Designing an antibody Fv against a CSD domain-containing protein

An arginine stands out at this site, a long, charged side chain on strands rich in alanine and glycine. It belongs to our target, a CSD domain-containing protein from Actinomycetota, and both chains of our starting antibody reach for it.

Here is the target: MGPGRTSRRSGAVAAFDDGSGLGEVVDEAGDRWPFHCTAVADGSRTIAAGTAVAFTLVPGRAGRWEAADLRPA

And here is the starting Fv: VH: EVQLVESGGALVQPGRSLRLSCAASGFTLSSYFMHWVRQAPGKGLEWVSGIFGDGNVTGYADSVKGRFTISRDNAKNSLYLQVNSLRAEDTALYYCVKGNFVKTKSGFIEDIMEYWGQGTLVTVSS VL: DIVMTQFPLSLPVTPGEPASISCRSSQSLLSGIGFNYLDWYLQKPGQSPQLLIYLASNRASGVPDRFSGSGSGTDFTLKISRVEAEDVGVYYCMQFSKWYTFGQGTRLEIK

In silico complex, binder last:
């Protein structure tokens, strides 16, 4: 788990690839954050591009920031 | 076939307002990151504003923030830019641009400005 | 708020010779997953801009292999190994890490 909690952010899913399980969100400040399908909060492991979401930022497994706890807003 | 047709550009005095329109065909506008990019005569490209997603993620360049408002009408498949408090430095050809998020072979997400309209000219002169 | 600075702004080149264009960003464009949020566009005279290089180093479809991109973080370079007459135009780098910013453009001309 990352050392500090980030505030919840709002944005939209830029793209998601069902095959790889990888996606990216763009937040309201224009920043981009990768995510893995396991970050989708409802457990479905899928989410449509364009979906409005709320999410948090966490350090990923490679020490990179990624989006977590993606919830449709 | 993708088409983007801009309209609404005009010659206006400083301080006036215009509404720029972009009629899109060949794709569903709300499914893509849509942009306005401008180019002053003889000058470089400047991203002005963009809109994406169900929740209307919107962005603005610092030079236009507070004066310009991007919007879209999904029923008309159209993009708009309300340009208020126009200044001489806003004189430019305004392009409507279709973005696209594309998965690369390596799995990364590329963001491209894929199709550009012909532009609509805004001239701000006293 | 990311500023993109290109050098040079004007680049006269003899046909057949190499060309090099630099682009510097005010903030790192390196993503959390190891690629750079940087594209290169070419606007030929009288035309709309067209994608040339994406993610700093990948040629777009149909782009000749004399074009190459390199760099990471804040410093990026576009190279043309042998300039041809059809390469005339204005070259722009564009960041897409935080919204979008184009560089000022580099005008490549045949001398």

Every structure and outcome we discuss comes from computed models of the complex, with nothing measured. HC and LC mark the antibody's heavy and light chains, and residues without either prefix belong to the target. Numbering is sequential along each chain.

Round 1. We begin with HC Asp54Val, HC Gly55Phe and HC Lys103His. The aspartate shares a backbone hydrogen bond with target Gly50, the glycine grazes Ala52, and the lysine forms a salt bridge with Asp17. Predicted affinity is far lower. No reliable pose emerges, so we cannot single out a culprit.

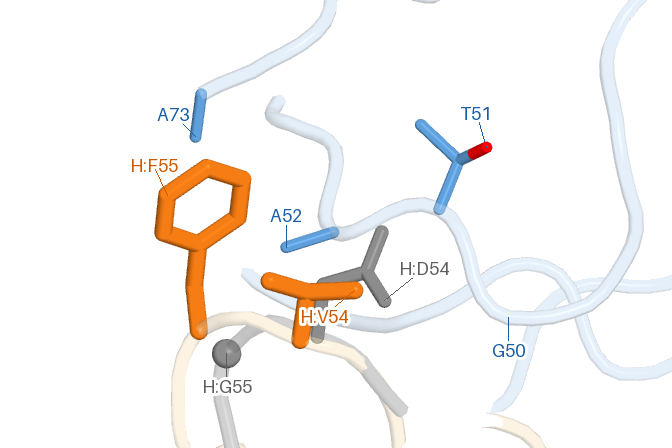
HC Asp54Val and HC Gly55Phe near target Gly50, Ala52 and Ala73, with old side chains gray, new ones orange and target residues blue. Dashes in these pictures mark polar contacts in a single prediction; the text follows the consensus of the predictions, so the two can differ.

Round 2. From the starting design again, HC Asp54Asn alters the CDR-H2 residue bonded to Gly50. This is computed to be highly favorable and becomes the current lead. The asparagine rests against Ala52 and hydrogen-bonds to the Ala73 backbone, while HC Asn56 gains contacts with Gly11 and Ala52. Either these contacts or the loss of negative charge could be responsible.

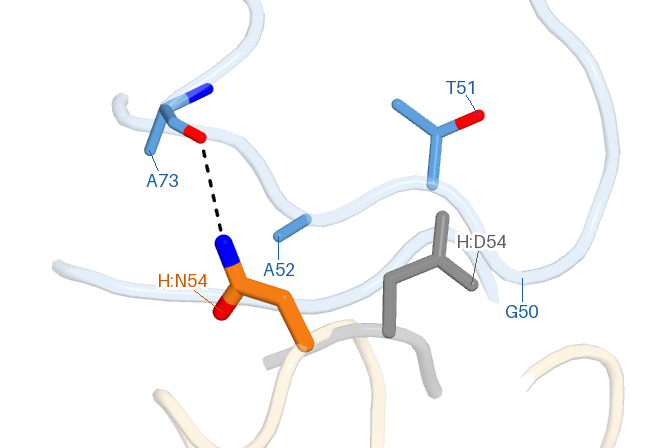
HC Asp54Asn beside target Gly50, Ala52 and Ala73.

Round 3. LC Trp99Ile replaces a CDR-L3 tryptophan that lies across Glu28, Ala29 and Gly30 and hydrogen-bonds to the backbone there. We expect a much weaker binder. The complex cannot be modelled with confidence, but isoleucine plausibly lacks the breadth to cover this turn.

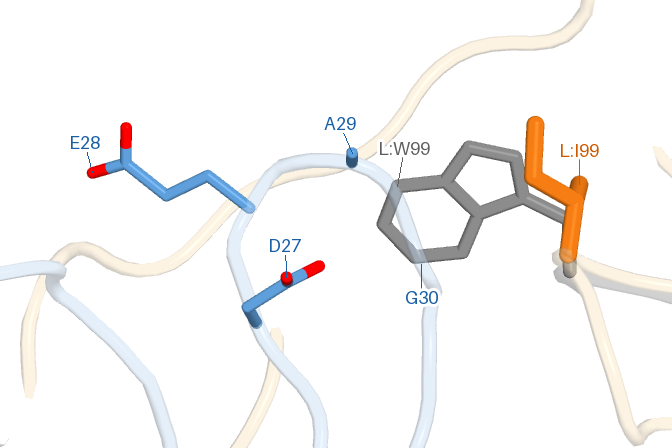
LC Trp99Ile at target Asp27 through Gly30.

Round 4. In CDR-H3, HC Glu110Tyr replaces a glutamate that pairs with Arg32 but sits near the like charge of Glu24. Predicted affinity is higher, and we keep the replacement. The tyrosine only brushes Ala14 and Ala15, so relief of repulsion may contribute, as may a less polar side chain beside these alanines.

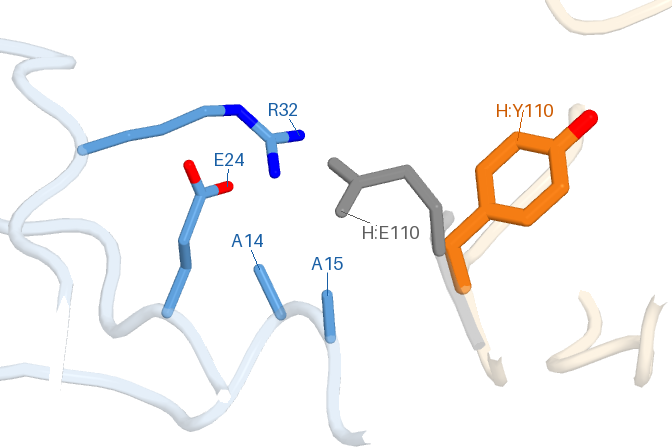
HC Glu110Tyr among target Ala14, Ala15, Glu24 and Arg32.

Round 5. Next comes HC Phe101Val, where the ring sits against Ala14, Ala49 and Gly50. The change is computed to be strongly unfavorable. Valine makes no lasting contact, the pose shifts, and HC Phe33 and HC Asn54 lose packing. The ring's reach probably helps seat the heavy chain.

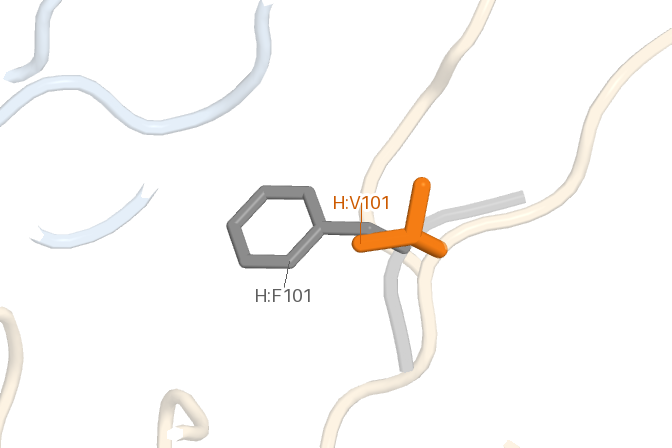
HC Phe101Val, with the old binder laid onto the new pose.

Round 6. HC Val57Leu lengthens a side chain resting on Gly11. The result is expected to be a weaker binder. Leucine also reaches Val26, Asp27 and Glu28, but HC Asn54 rearranges and HC Phe33 leaves Gly50. The added bulk seems to disturb the surrounding fit.

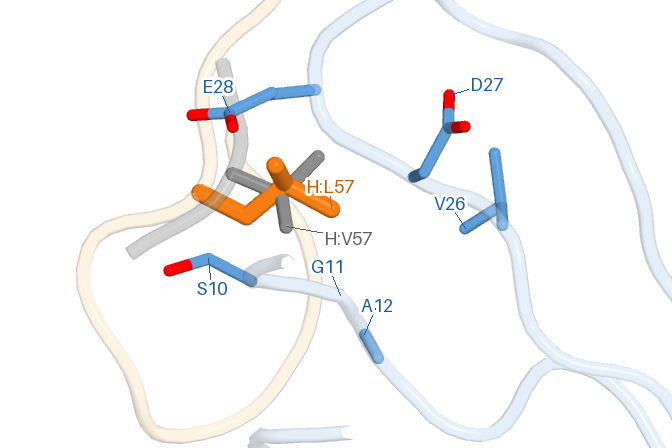
HC Val57Leu near target Gly11, Val26, Asp27 and Glu28.

Round 7. Now we combine HC Asn54Asp, HC Tyr110Trp and LC Gly32Ser. The asparagine holds Ala52 and Ala73, the tyrosine skims Ala14 and Ala15, and the glycine just reaches Arg64. Predicted affinity is lower. Tryptophan meets Ala15 and Glu24 and serine meets Arg64, but aspartate returns to Gly50, and HC Asn56 loses its contacts with Gly11 and Ala52. Given round 2, the restored charge is a suspect, though it is not isolated here.

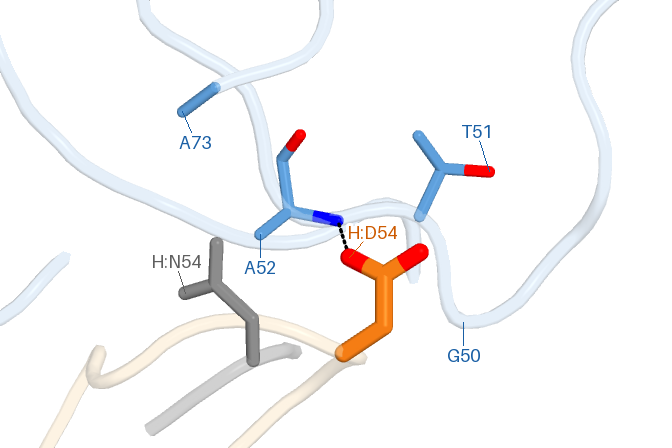
HC Asn54Asp beside target Gly50, Ala52 and Ala73.

Round 8. HC Lys105Asp reverses the charge of a residue with no stable target contact. Predicted affinity is about the same, and the current lead stands. Aspartate finds no partner either, which probably explains the indifference.

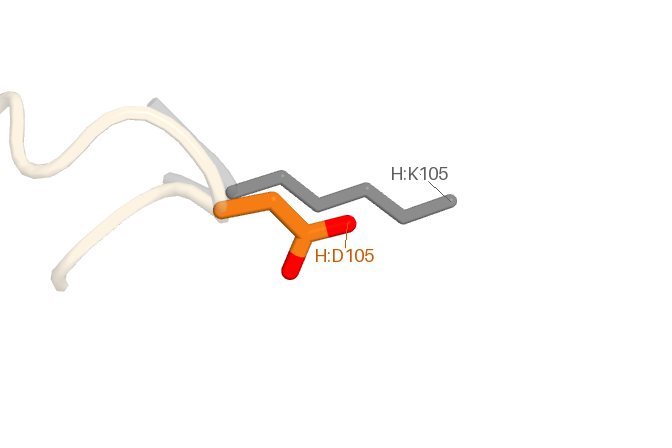
A close view of HC Lys105Asp.

Round 9. HC Tyr110Gln removes the ring that brushes Ala14 and Ala15. This is computed to be unfavorable. Glutamine grazes both alanines, Glu24 and Arg32, and HC Asp111 gains a salt bridge with Arg32. Since glutamine is also neutral, tyrosine's advantage may lie in its hydrophobic surface.

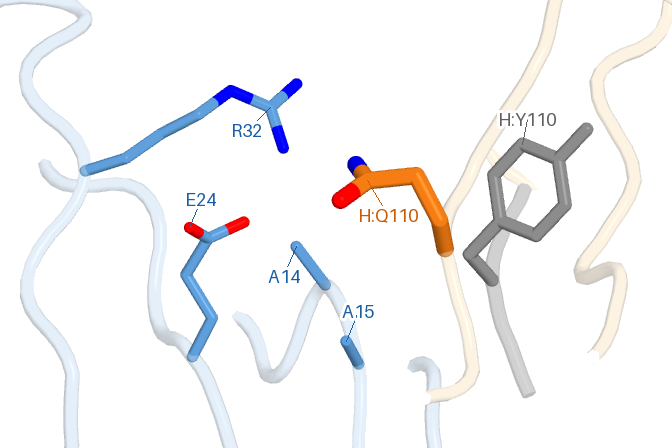
HC Tyr110Gln among target Ala14, Ala15, Glu24 and Arg32.

Round 10. LC Phe96Tyr adds a hydroxyl to a residue whose backbone hydrogen-bonds to Arg32. Modelled binding hardly moves, so phenylalanine stays. The bond persists, as we might expect when the backbone supplies it.

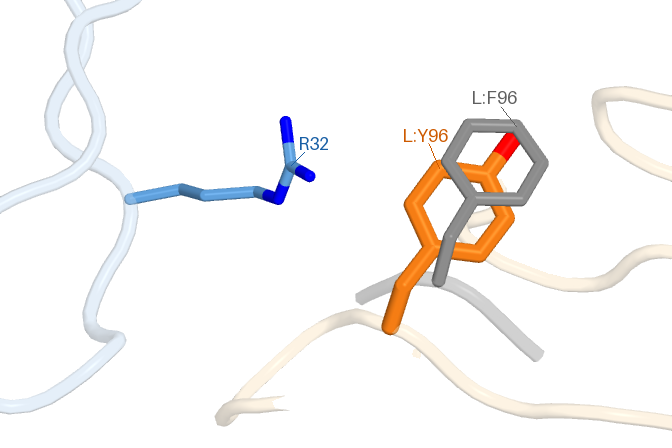
LC Phe96Tyr beside target Arg32.

Round 11. In CDR-L1, LC Ser31Thr changes a residue in slight contact with Glu24. The replacement is computed to be neutral, and we leave it behind. Threonine touches just as lightly, so its methyl group apparently adds little.

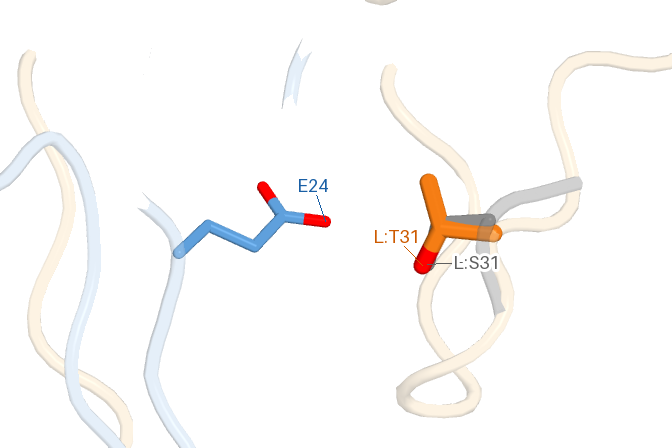
LC Ser31Thr beside target Glu24.

Round 12. HC Ser106Gly, HC Tyr110Leu and LC Gly32Ala arrive together. The old contacts are all faint: serine with Asp17, tyrosine with Ala14 and Ala15, glycine with Arg64. We expect a stronger binder, and all three enter the current lead. HC Gly106 still grazes Asp17, while leucine settles on Ala15 and alanine on Pro34 and Arg64. Closer nonpolar packing is a plausible reason, but the credit belongs to the set.

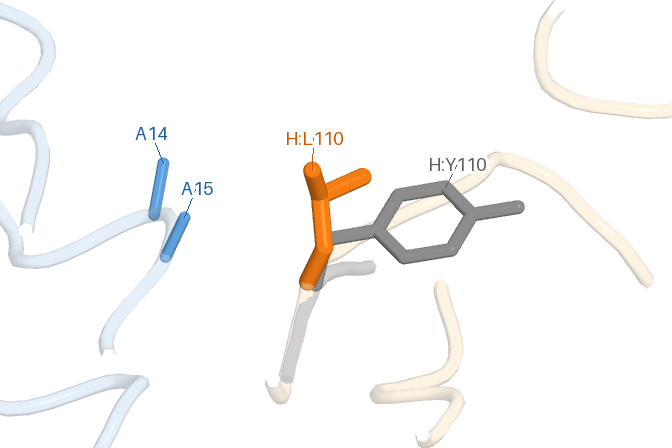
HC Tyr110Leu beside target Ala14 and Ala15.

Round 13. HC Asn54Ala trims the residue that touches Ala52 and bonds to the Ala73 backbone. Predicted affinity is essentially unchanged, and asparagine stays. Alanine loses the bond and scarcely reaches Ala52. This suggests that round 2 gained mainly by shedding a negative charge, perhaps because Ala73 ends the modelled chain with a carboxylate.

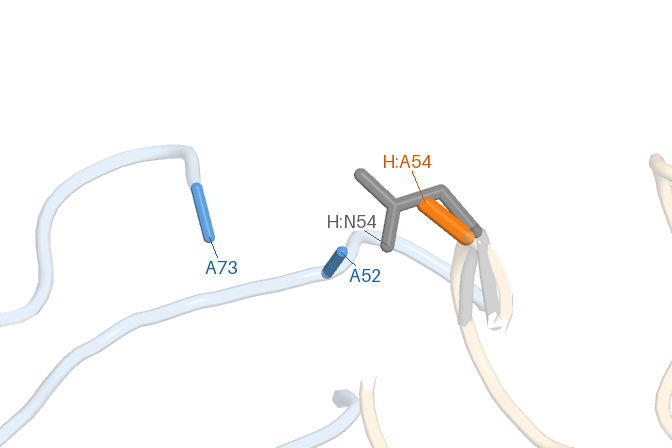
HC Asn54Ala beside target Ala52 and Ala73.

Round 14. Consider HC Thr104Asp, HC Phe108Tyr and LC Ala32Gly. Threonine has no steady partner, phenylalanine lies against Phe16, Asp17 and Leu22, and alanine against Pro34 and Arg64. Together the replacements are computed to be very unfavorable. Aspartate stays unengaged, tyrosine keeps only Leu22, and glycine trades its packing for a backbone hydrogen bond to Arg64. Lost packing at either site could account for the drop.

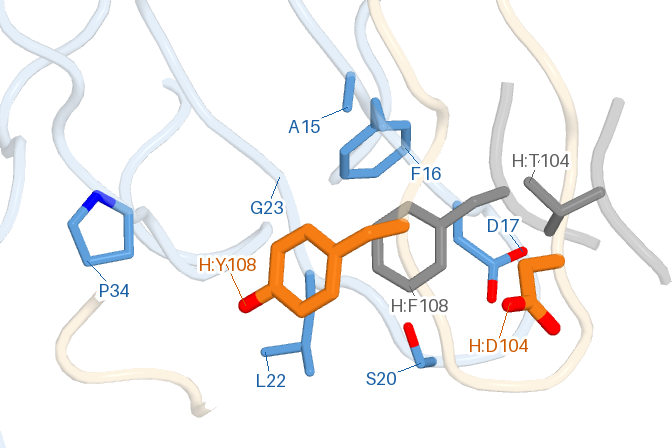
HC Phe108Tyr and HC Thr104Asp, shown with target Phe16, Asp17 and Leu22.

Round 15. We turn to HC Phe52Leu, HC Leu110Asp and LC Ser97Asp. Phenylalanine skims Ala12 and Val26, leucine covers Ala15, and serine grazes Gly30 and Arg32. Predicted affinity is much lower. HC Leu52 meets Val26, but HC Asp110 and LC Asp97 only brush Ala15 and Gly30, respectively. New acids may suit this already acidic face poorly, though we cannot separate the three effects.

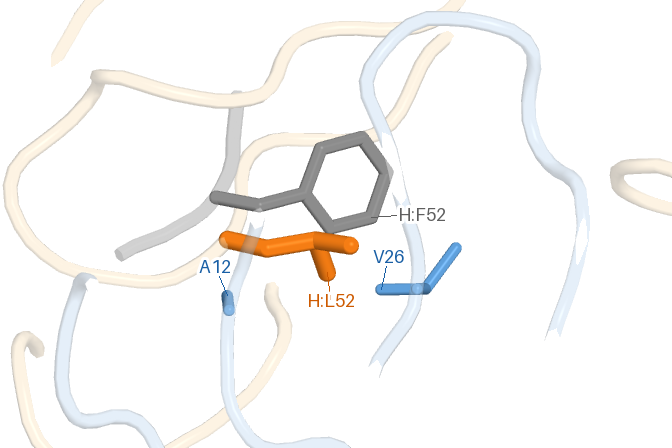
HC Phe52Leu beside target Ala12 and Val26.

Round 16. LC Ala32Asp puts a charge where alanine contacts Pro34 and Arg64. The expected binding is about equal, so we retain alanine. Aspartate keeps both contacts and adds a salt bridge with Arg64. The cost of desolvating it, or accompanying shifts around HC Asn54, may cancel the benefit.

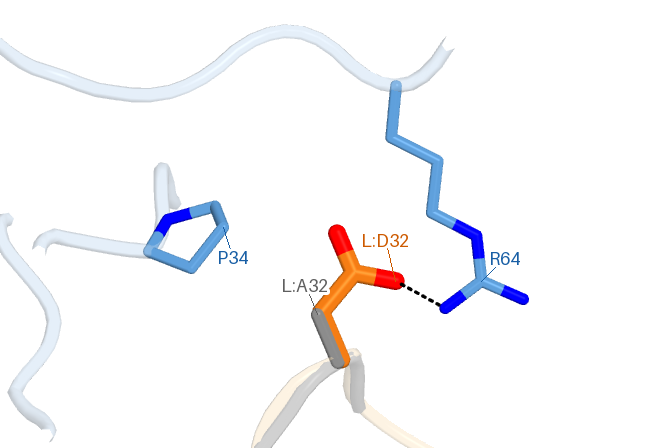
LC Ala32Asp beside target Pro34 and Arg64.

Round 17. HC Leu110Gln exchanges the side chain covering Ala15 for a polar one. This is expected to be a weaker binder. Glutamine lightly touches Ala14, Ala15, Glu24 and Arg32, while HC Phe108 loses Phe16 and HC Ile109 loses Ala49. As in round 9, the position seems to prefer hydrophobic surface.

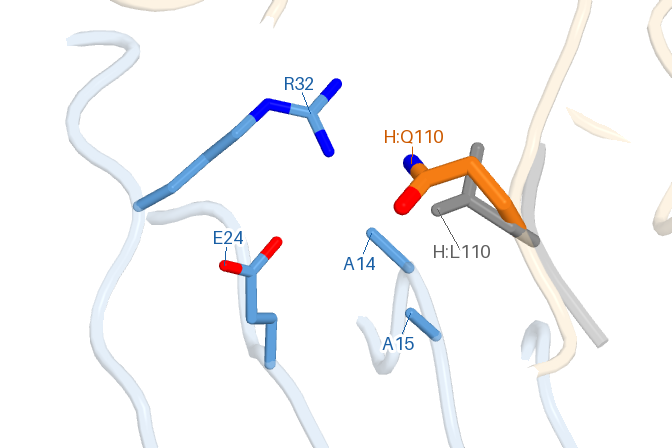
HC Leu110Gln among target Ala14, Ala15, Glu24 and Arg32.

Our best design is therefore the one from round 12, with predicted affinity far higher than at the start. It carries HC Asp54Asn, HC Ser106Gly, HC Glu110Leu and LC Gly32Ala.

Here is its sequence: VH: EVQLVESGGALVQPGRSLRLSCAASGFTLSSYFMHWVRQAPGKGLEWVSGIFGNGNVTGYADSVKGRFTISRDNAKNSLYLQVNSLRAEDTALYYCVKGNFVKTKGGFILDIMEYWGQGTLVTVSS VL: DIVMTQFPLSLPVTPGEPASISCRSSQSLLSAIGFNYLDWYLQKPGQSPQLLIYLASNRASGVPDRFSGSGSGTDFTLKISRVEAEDVGVYYCMQFSKWYTFGQGTRLEIK

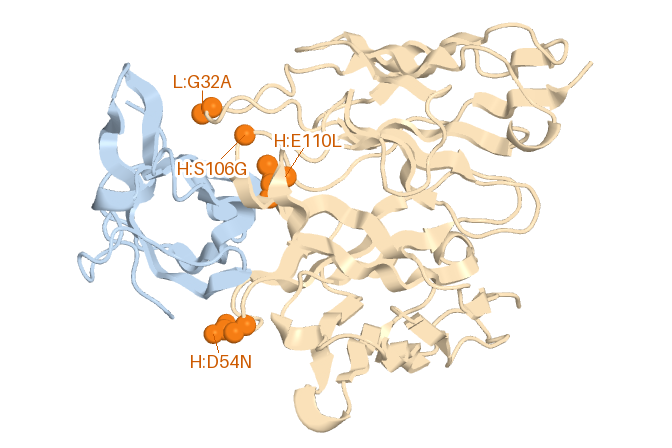
The whole final complex, with the target pale blue, the binder pale orange and side chains that differ from the start as orange spheres.

So what does this target want? The predictions favor broad rings over its small residues: HC Phe101 on Ala49 and Gly50, and LC Trp99 across Glu28 to Gly30. They favor an uncharged residue at HC 54, valine over leucine at HC 57, and leucine or tyrosine over glutamine at HC 110. HC Phe108 and LC Ala32 add packing, though their support comes from combined replacements. The modelled polar contacts include LC Tyr37 with Glu24, the LC Phe96 backbone with Arg32, and LC Lys98 with Asp31.

The predictions argue against shrinking those broad rings or placing acids at HC 54 and HC 110. They also caution against trusting an added contact or salt bridge until we have seen what its neighbors lose.